Scientist: The target is trigger factor from Rhodobacterales, possibly a single domain of it: MRVLTDFEGAWQFEREITHADGTVARARGMAQFTPDNDGLAYRETGEIDVNGQVLTFERAYQWQADLSVHFDDGRYFHAVPPNGGQATHFCDPDTYVVTYDFVGWPTWIAKWAVSGPKKDYVMQTRYSPVSA

The starting nanobody, numbered sequentially rather than by an antibody scheme, is: EVQLVESGGGQVETGGSLRLSCQASGSTGGIYLTAWFRQRPGKEREFVATITRFGSSTTYGSSVKGRFTISRDNAKSTVYLQMNSLKPEDTAVYYCYALDHPFSSWGQGTQVTVSS

Backbone model:
């Protein structure tokens, strides 16, 4: 069972997106969970290849003590199951499902599946702790 | 799902300027990266410019560096491409690309035509 403080610190990640036509996009980078009020501020920076161009990106979330995850503007996104498993975020007409796998902790996986009228793809991110 | 709508394209004379806009709607969590690509006649889609969500990084393609400026207005969910000193070689369909939760989207494109 994971608790919020298990995530605190720095992580390296590798991300793979597999589209329905079999094409694969890859990203890699670093993520950090830092204390912020009663929760952790999540911030990632990384690189992704788009049409042969390496682009830099930044993402941010807020994780709360109950393992709820919010966008950086405060809106609720989903909740992380403490023992791993699925959470759903519905944004009509799309369904976003994330699966958390903590079996290999401290290596962990977040897998996103997006399904909707014109979108079917899978995004998997593998996190590993950065050696202190 | 985020929808990206490009605007501001059109016809302009060599040496002129245009400002392209990429407006996002339906974003679930805010856009973390926006980029402009273009496809010139008979060519593959090529990189033009990119900006990160917090503005910590901007990068330009070598053929446009010094002439084009990317910027963002988060209050309007809009990213701009200011194109100055336009050349006939800049004639292309310009596409907006954005990273959104949990993945990415392309716009439909806007035509820019630079006449002699």
């Amino acid at each position: 069972m994971r608790v919020l403080t298990d995530f605190e610190g720095a992580w390296q990640f590798e991300r793979e997106i597999t589209h329905a036509d079999g094409t694969v996009a890859r990203a890699r980078g670093m993520a950090q969970f830092t204390p912020d009020n009663d929760g952790l501020a999540y911030r990632e920076t990384g690189e992704i290849d788009v049409n042969g161009q390496v682009l830099t990106f930044e993402r941010a979330y807020q994780w709360q003590a109950d393992l709820s995850v919010h966008f950086d503007d405060g809106r609720y996104f989903h909740a992380v199951p403490p023992n791993g498993g699925q959470a759903t975020h519905f944004c009509d007409p799309d369904t976003y499902v994330v699966t958390y796998d903590f079996v290999g902790w401290p290596t962990w996986i977040a897998k996103w599946a997006v399904s909707g009228p014109k979108k079917d793809y899978v995004m998997q991110t593998r996190y590993s702790p950065v050696s202190a | 799902e985020v929808q990206l709508v490009e605007s501001g394209g059109g016809q302009v004379e060599t040496g002129g300027s245009l400002r392209l806009s990429c407006q996002a709607s339906g974003s679930t969590g805010g856009i973390y990266l926006t980029a402009w690509f273009r496809q010139r006649p008979g060519k593959e889609r090529e990189f033009v410019a990119t900006i990160t969500r917090f503005g910590s990084s901007t990068t330009y393609g070598s053929s446009v560096k010094g002439r084009f400026t990317i910027s963002r207005d988060n209050a309007k969910s809009t990213v701009y491409l200011q194109m100055n000193s336009l050349k006939p070689e800049d004639t292309a369909v310009y596409y907006c690309y954005a990273l959104d939760h949990p993945f990415s989207s392309w716009g439909q494109g806007t035509q820019v035509t630079v006449s002699s």

Every structure and outcome here comes from a prediction, and no binding has been measured.

Is the variant with H101G and F103G in CDR3 worse at binding than its parent, the starting design?

Colleague: Yes, it is predicted to be worse, so the parent stays. Binder H101 hydrogen-bonds to target Y61, and F103 rests against target I17, H19 and Y121. Neither glycine holds a contact, and a new salt bridge from binder D100 to target K119 apparently cannot compensate.

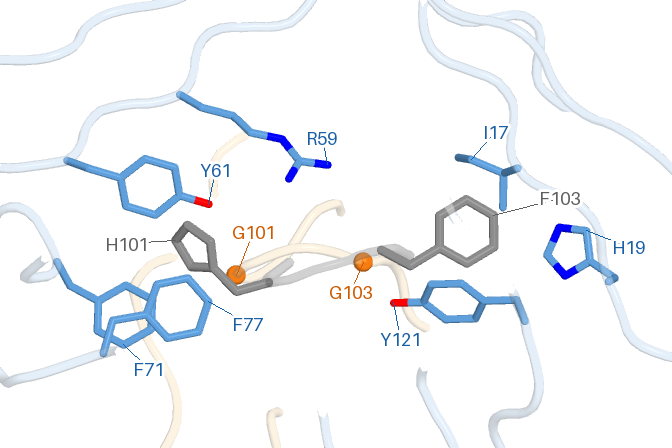
H101G and F103G near target I17, H19, Y61 and Y121, with old side chains gray, new ones orange and target residues blue. Throughout, dashed lines are the polar contacts of just the one model drawn; only those that persist from model to model count as bonds in the text.

Scientist: Is the interaction likely to be reinforced by F54L and S57I in CDR2?

Colleague: No, likely undermined. Binder F54 lies against target R43, E58 and A60, with a backbone hydrogen bond to E58. Leucine keeps none of this, while I57, replacing a serine with no lasting contact, only grazes E58.

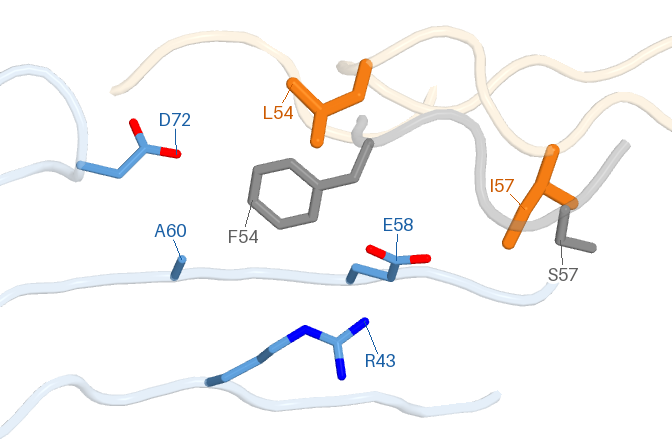
F54L and S57I beside target R43, E58, A60 and D72.

Scientist: In the model, do L99V and F103I in CDR3 tighten or loosen the complex?

Colleague: They loosen the modelled complex. Binder L99 reaches target I48 and F57, which the shorter valine misses. I103 keeps target Y121 but trades I17 and H19 for K119. Reduced hydrophobic contact at either position could be responsible.

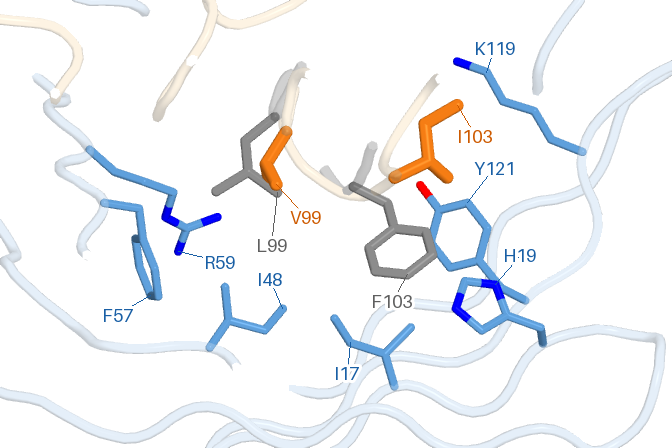
L99V and F103I with target I17, H19, I48, F57, K119 and Y121.

Scientist: Are G29F and L33A in CDR1 favourable or unfavourable for binding?

Colleague: Unfavourable, by prediction. Binder G29 skims target F71, D72 and R75, yet phenylalanine finds no stable partner. Alanine gives up the hydrophobic contact of L33 with target L55 and F57, and only brushes T56.

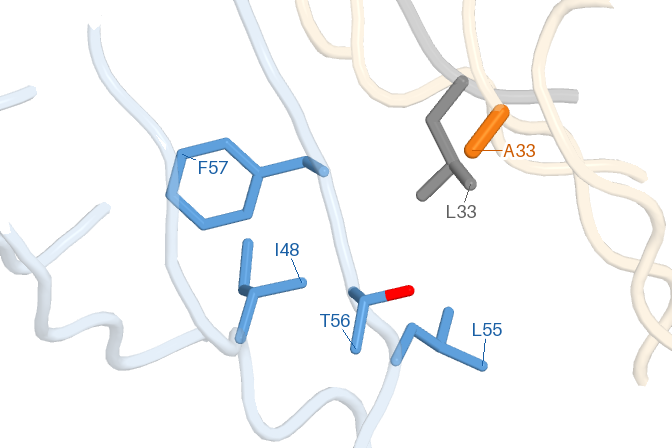
L33A beside target I48, L55, T56 and F57.

Scientist: Is the P102G variant, edited in CDR3, worse at binding than the parent?

Colleague: No, it is predicted to be far better and becomes the parent. The proline's contacts with target Y96, W112 and V114 give way to a backbone hydrogen bond from G102 to target Y121. Neighbouring binder H101 now also bonds to Y121 and meets W112. Removing the rigid proline probably lets the loop settle differently.

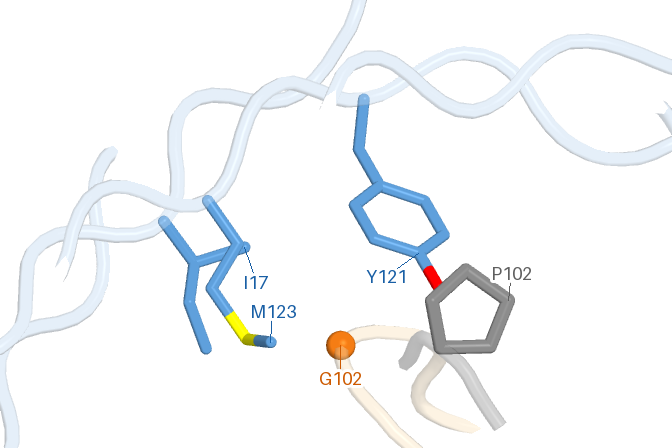
P102G near target I17, Y121 and M123, with the old binder overlaid on the new pose.

Scientist: Are H101P and F103D, on either side of that glycine, likely to reinforce the interaction?

Colleague: No, likely to undermine it severely. Binder H101 sits against target Y96, W112 and M123 and bonds to Y121, whereas proline makes only glancing contacts. F103 leans on target K119, but aspartate scarcely reaches K118 or K119, despite its complementary charge.

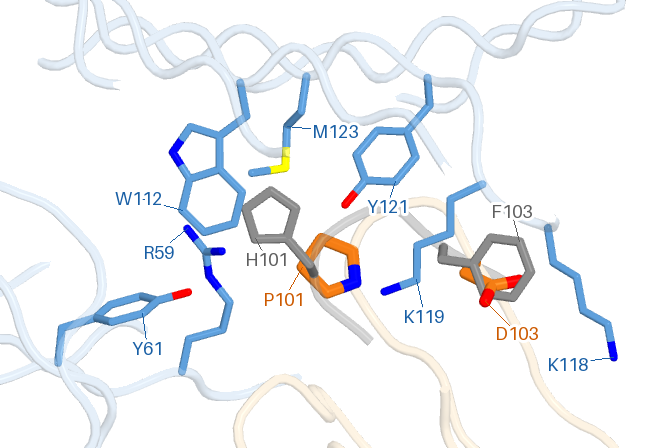
H101P and F103D among target W112, K118, K119, Y121 and M123.

Scientist: Do T52S and F54L in CDR2 tighten or loosen the modelled complex?

Colleague: They loosen it greatly in the model. Binder T52 lies along target T56, F57 and E58, F54 covers E58 and A60, and both hydrogen-bond to E58. Neither replacement holds on, and the pose shifts, suggesting that this pair helps anchor the nanobody.

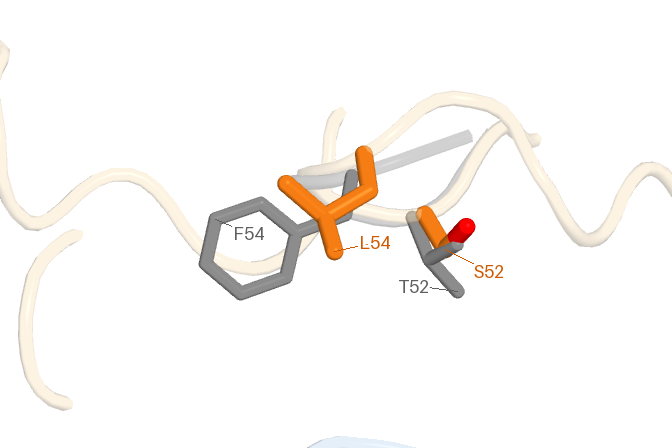
T52S and F54L, with the old binder overlaid on the new pose.

Scientist: Is Y97L, at the base of CDR3, favourable or unfavourable?

Colleague: Strongly unfavourable for predicted binding. Binder Y97 spans target V50 and L55, while leucine reaches only V50. Binder L33 also loses L55, and Y32 loses its backbone pairing with target E58. Hydrophobicity seems insufficient here without the tyrosine's shape.

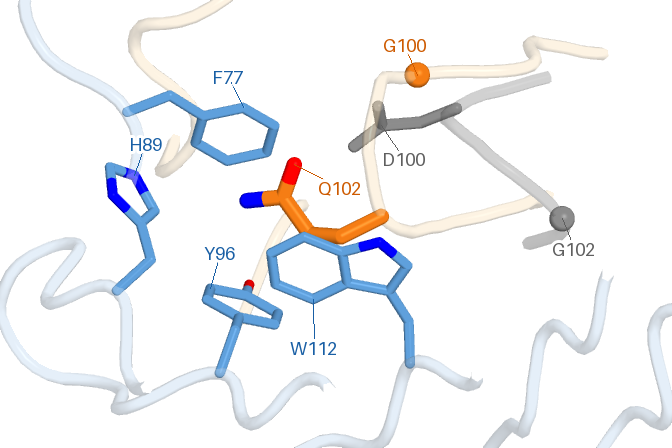
D100G and G102Q near target F77, H89, Y96 and W112, with the old binder overlaid on the new pose.

Scientist: Take D100G with G102Q in CDR3, which precedes Y97L and shares its parent. Is that variant worse at binding?

Colleague: Yes, it is predicted to be worse. Binder Q102 reaches target Y96 and W112 but lacks the glycine's backbone bond to Y121. Position 100 makes only faint contact either way. Binder Y32 and F54 also lose backbone bonds to target E58, so the cost may extend beyond CDR3. Neither variant is kept.

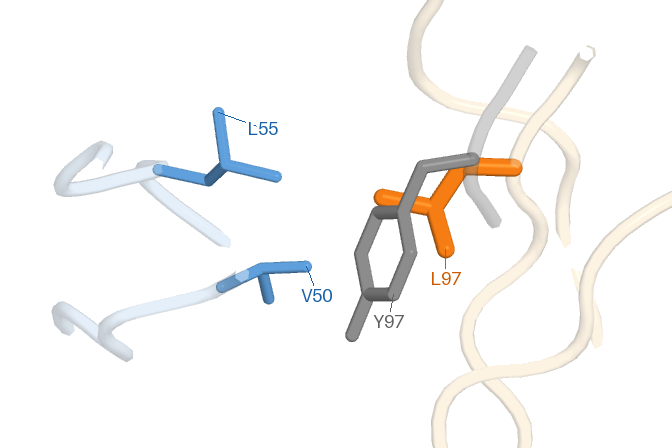
Y97L beside target V50 and L55.

Scientist: Is the interaction likely to be reinforced by R53N in CDR2 with L99N in CDR3?

Colleague: No, likely much undermined. Binder R53 forms a salt bridge with target D72, which neutral asparagine cannot. Polar N99 hardly engages the hydrophobic patch where leucine meets target I48 and F57. The bonds from binder H101 and G102 to target Y121 disappear too.

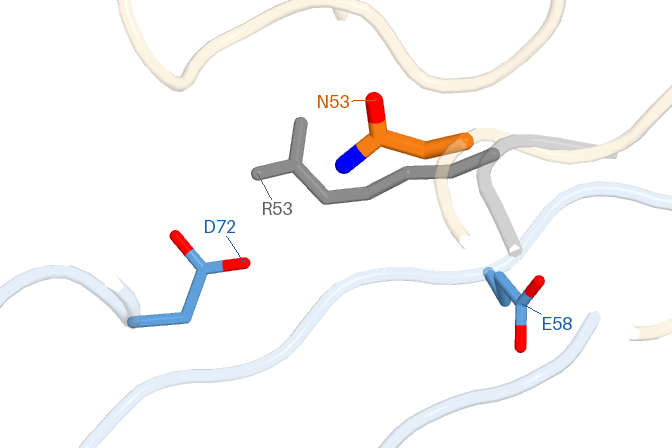
R53N beside target E58 and D72.

Scientist: Does T50W in CDR2 tighten or loosen the complex?

Colleague: It loosens the computed complex considerably. Binder T50 touches target L55, and tryptophan keeps that while adding T56. The contacts don't explain the loss, though the ring may be too bulky.

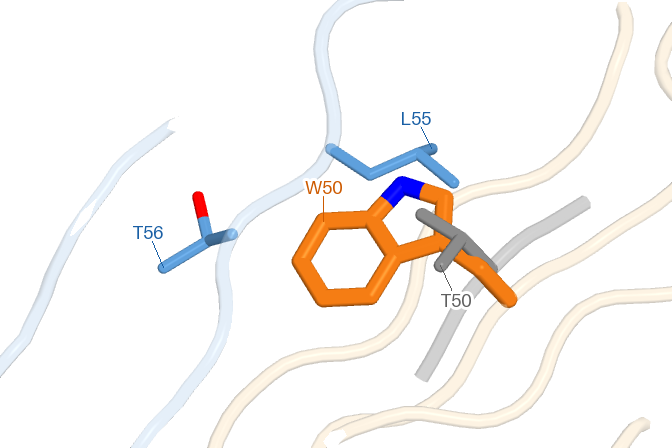
T50W beside target L55 and T56.

Scientist: Are G29P in CDR1 and D100E in CDR3 favourable or unfavourable?

Colleague: Favourable in the prediction, and both join P102G in the parent. The old residues only skim the target. Now binder P29 nestles against target F71 and Y96, and E100 forms a salt bridge with target K119, perhaps helped by its extra methylene. Either edit could carry the gain.

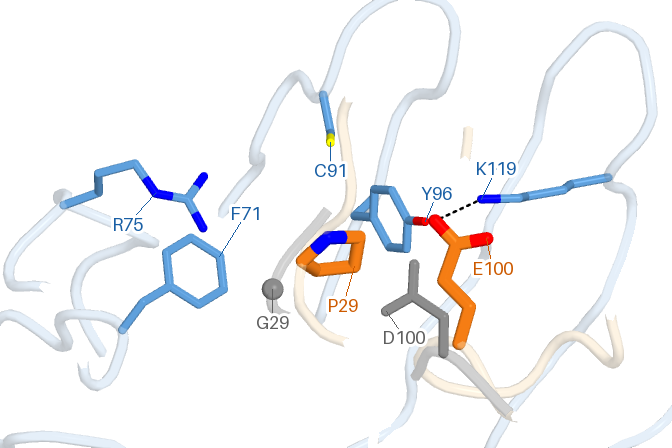
G29P and D100E with target F71, Y96 and K119.

Scientist: Is the variant with T50Y in CDR2 and Y97W in CDR3 worse at binding than this parent?

Colleague: Yes, it is predicted to be far worse. Binder Y50 still touches target L55, and W97 adds L55 to the V50 contact. But binder P29 loses target Y96, and Y32 loses its backbone pairing with E58. The larger rings may push other contacts out of place.

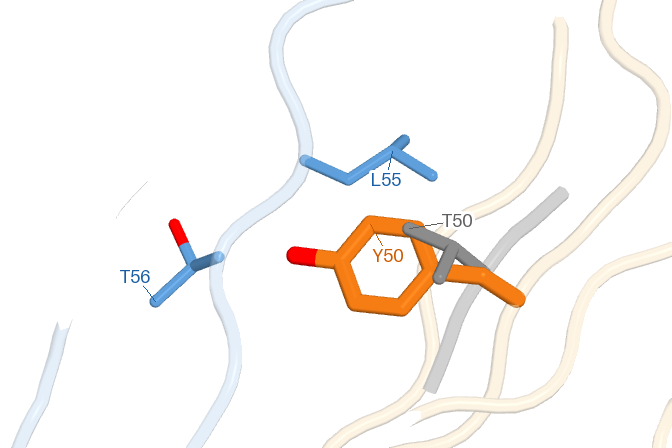
T50Y beside target L55 and T56.

Scientist: Are L33Y in CDR1 and F54Y in CDR2 likely to reinforce the interaction?

Colleague: No, likely to weaken it sharply. Binder L33 covers target L55, T56 and F57, while tyrosine retains only L55. Y54 adds just a hydroxyl, yet the contacts with target R43, E58, A60 and D72 all vanish. The effects of the two edits cannot be separated.

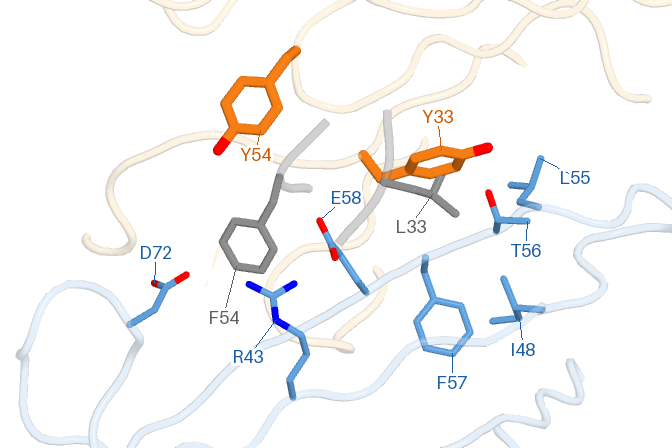
L33Y and F54Y with target R43, L55, T56, F57, E58 and D72.

Scientist: Do Y32S in CDR1 and H101F in CDR3 tighten or loosen the complex?

Colleague: They tighten the modelled complex, and both are carried forward. Binder F101 gives up the histidine's bond to target Y121, but keeps Y96, W112 and M123 and adds packing against R59, F77 and V114. That largely hydrophobic pocket plausibly suits a nonpolar ring. Binder S32 loses the tyrosine's contacts with target R59 and Y61, touches F57 and preserves the backbone pairing with E58. Neither edit can be credited alone.

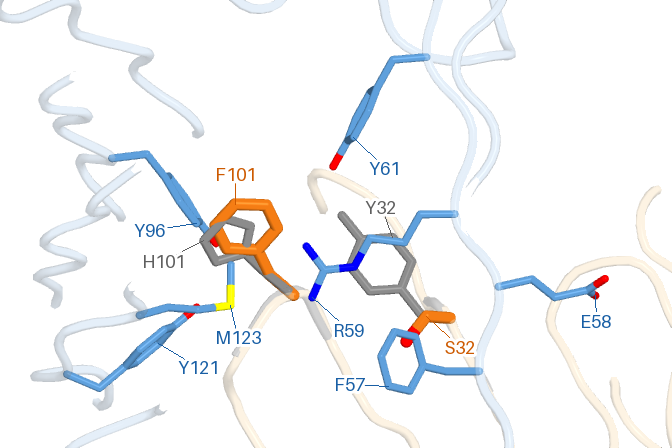
Y32S and H101F among target F57, E58, R59, Y61, Y96 and M123.

Scientist: Is the variant with T52Q and R53H in CDR2 worse at binding than the new parent?

Colleague: Yes, it is expected to be worse. Binder Q52 hydrogen-bonds to target T56 where threonine bonds to E58, and H53 loses the arginine's salt bridge to target D72. Binder S32 also loses its backbone pairing with E58.

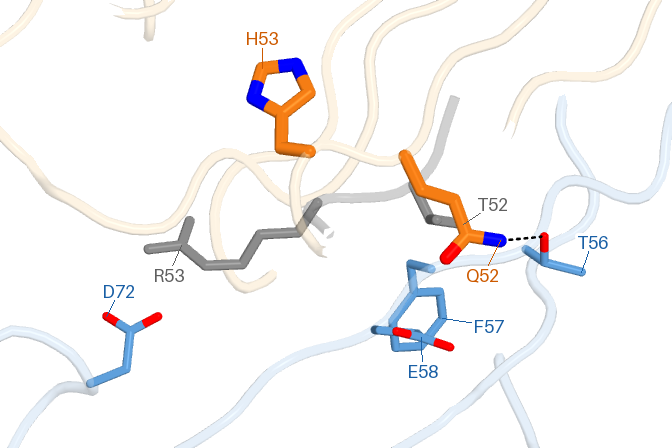
T52Q and R53H beside target T56, F57, E58 and D72.

Scientist: Is T28S in CDR1 likely to reinforce the interaction?

Colleague: No, it likely leaves it about as is, and the parent stays. Binder T28 makes a backbone hydrogen bond to target R75, while serine only brushes R75 and C91. That bond seems to contribute little.

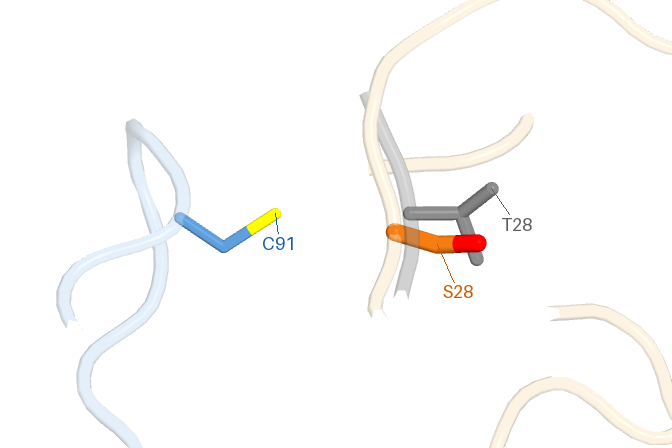
T28S beside target C91.

Scientist: Are F54D in CDR2 and F103G in CDR3 favourable or unfavourable?

Colleague: Highly unfavourable, as predicted binding goes. Binder D54 replaces a well-packed ring with a negative charge near target E58, probably causing repulsion. G103 gains a backbone bond to target Y121 but loses the phenylalanine's packing against K118, K119 and Y121.

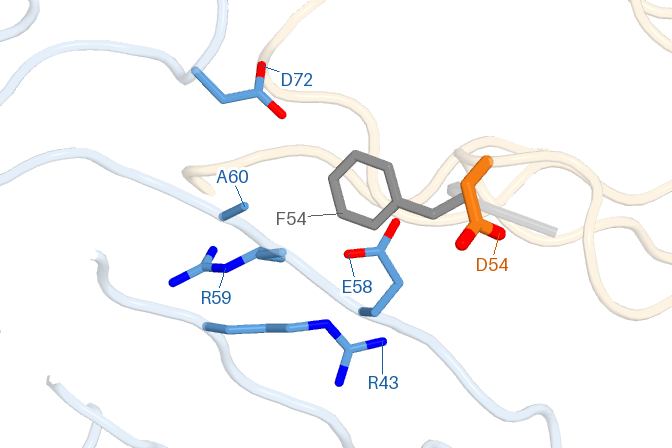
F54D among target R43, E58, R59, A60 and D72.

Scientist: Which design comes out best overall?

Colleague: The one carrying G29P, Y32S, D100E, H101F and P102G, predicted to bind far better than the start, with a confidently modelled interface: EVQLVESGGGQVETGGSLRLSCQASGSTPGISLTAWFRQRPGKEREFVATITRFGSSTTYGSSVKGRFTISRDNAKSTVYLQMNSLKPEDTAVYYCYALEFGFSSWGQGTQVTVSS

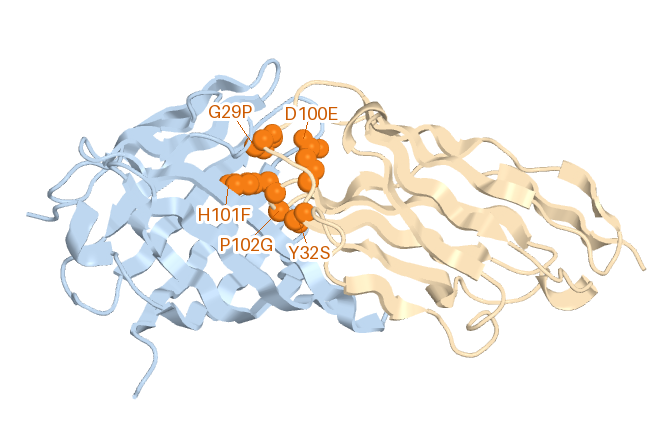
The final complex, with the target pale blue, the binder pale orange and side chains that differ from the start as orange spheres.

Scientist: What does this target want from a binder?

Colleague: The predictions favour a close fit along the target strand from L55 to A60. Binder L33, Y97 and L99 cover the hydrophobic patch of target I48, V50, L55 and F57, alongside a compact T50. Binder S32, T52 and F54 hydrogen-bond to target E58, and R53 pairs with target D72.

In CDR3, they favour glycine at 102, the clearest single gain, between phenylalanines: F101 in the pocket around target Y96 and W112, and F103 against target K118, K119 and Y121. Binder P29 against target F71 and E100 opposite target K119 also fit, though these, like S32 and F101, are supported only as a pair.

They disfavour tryptophan at binder position 50 and leucine at 97. Paired edits also argue against tyrosine at 50, replacing L33, T52, R53, F54 or F103, and making L99 shorter or polar. Added bulk or an extra contact is no reliable gain, especially when the backbone bonds to target E58 or Y121 are lost.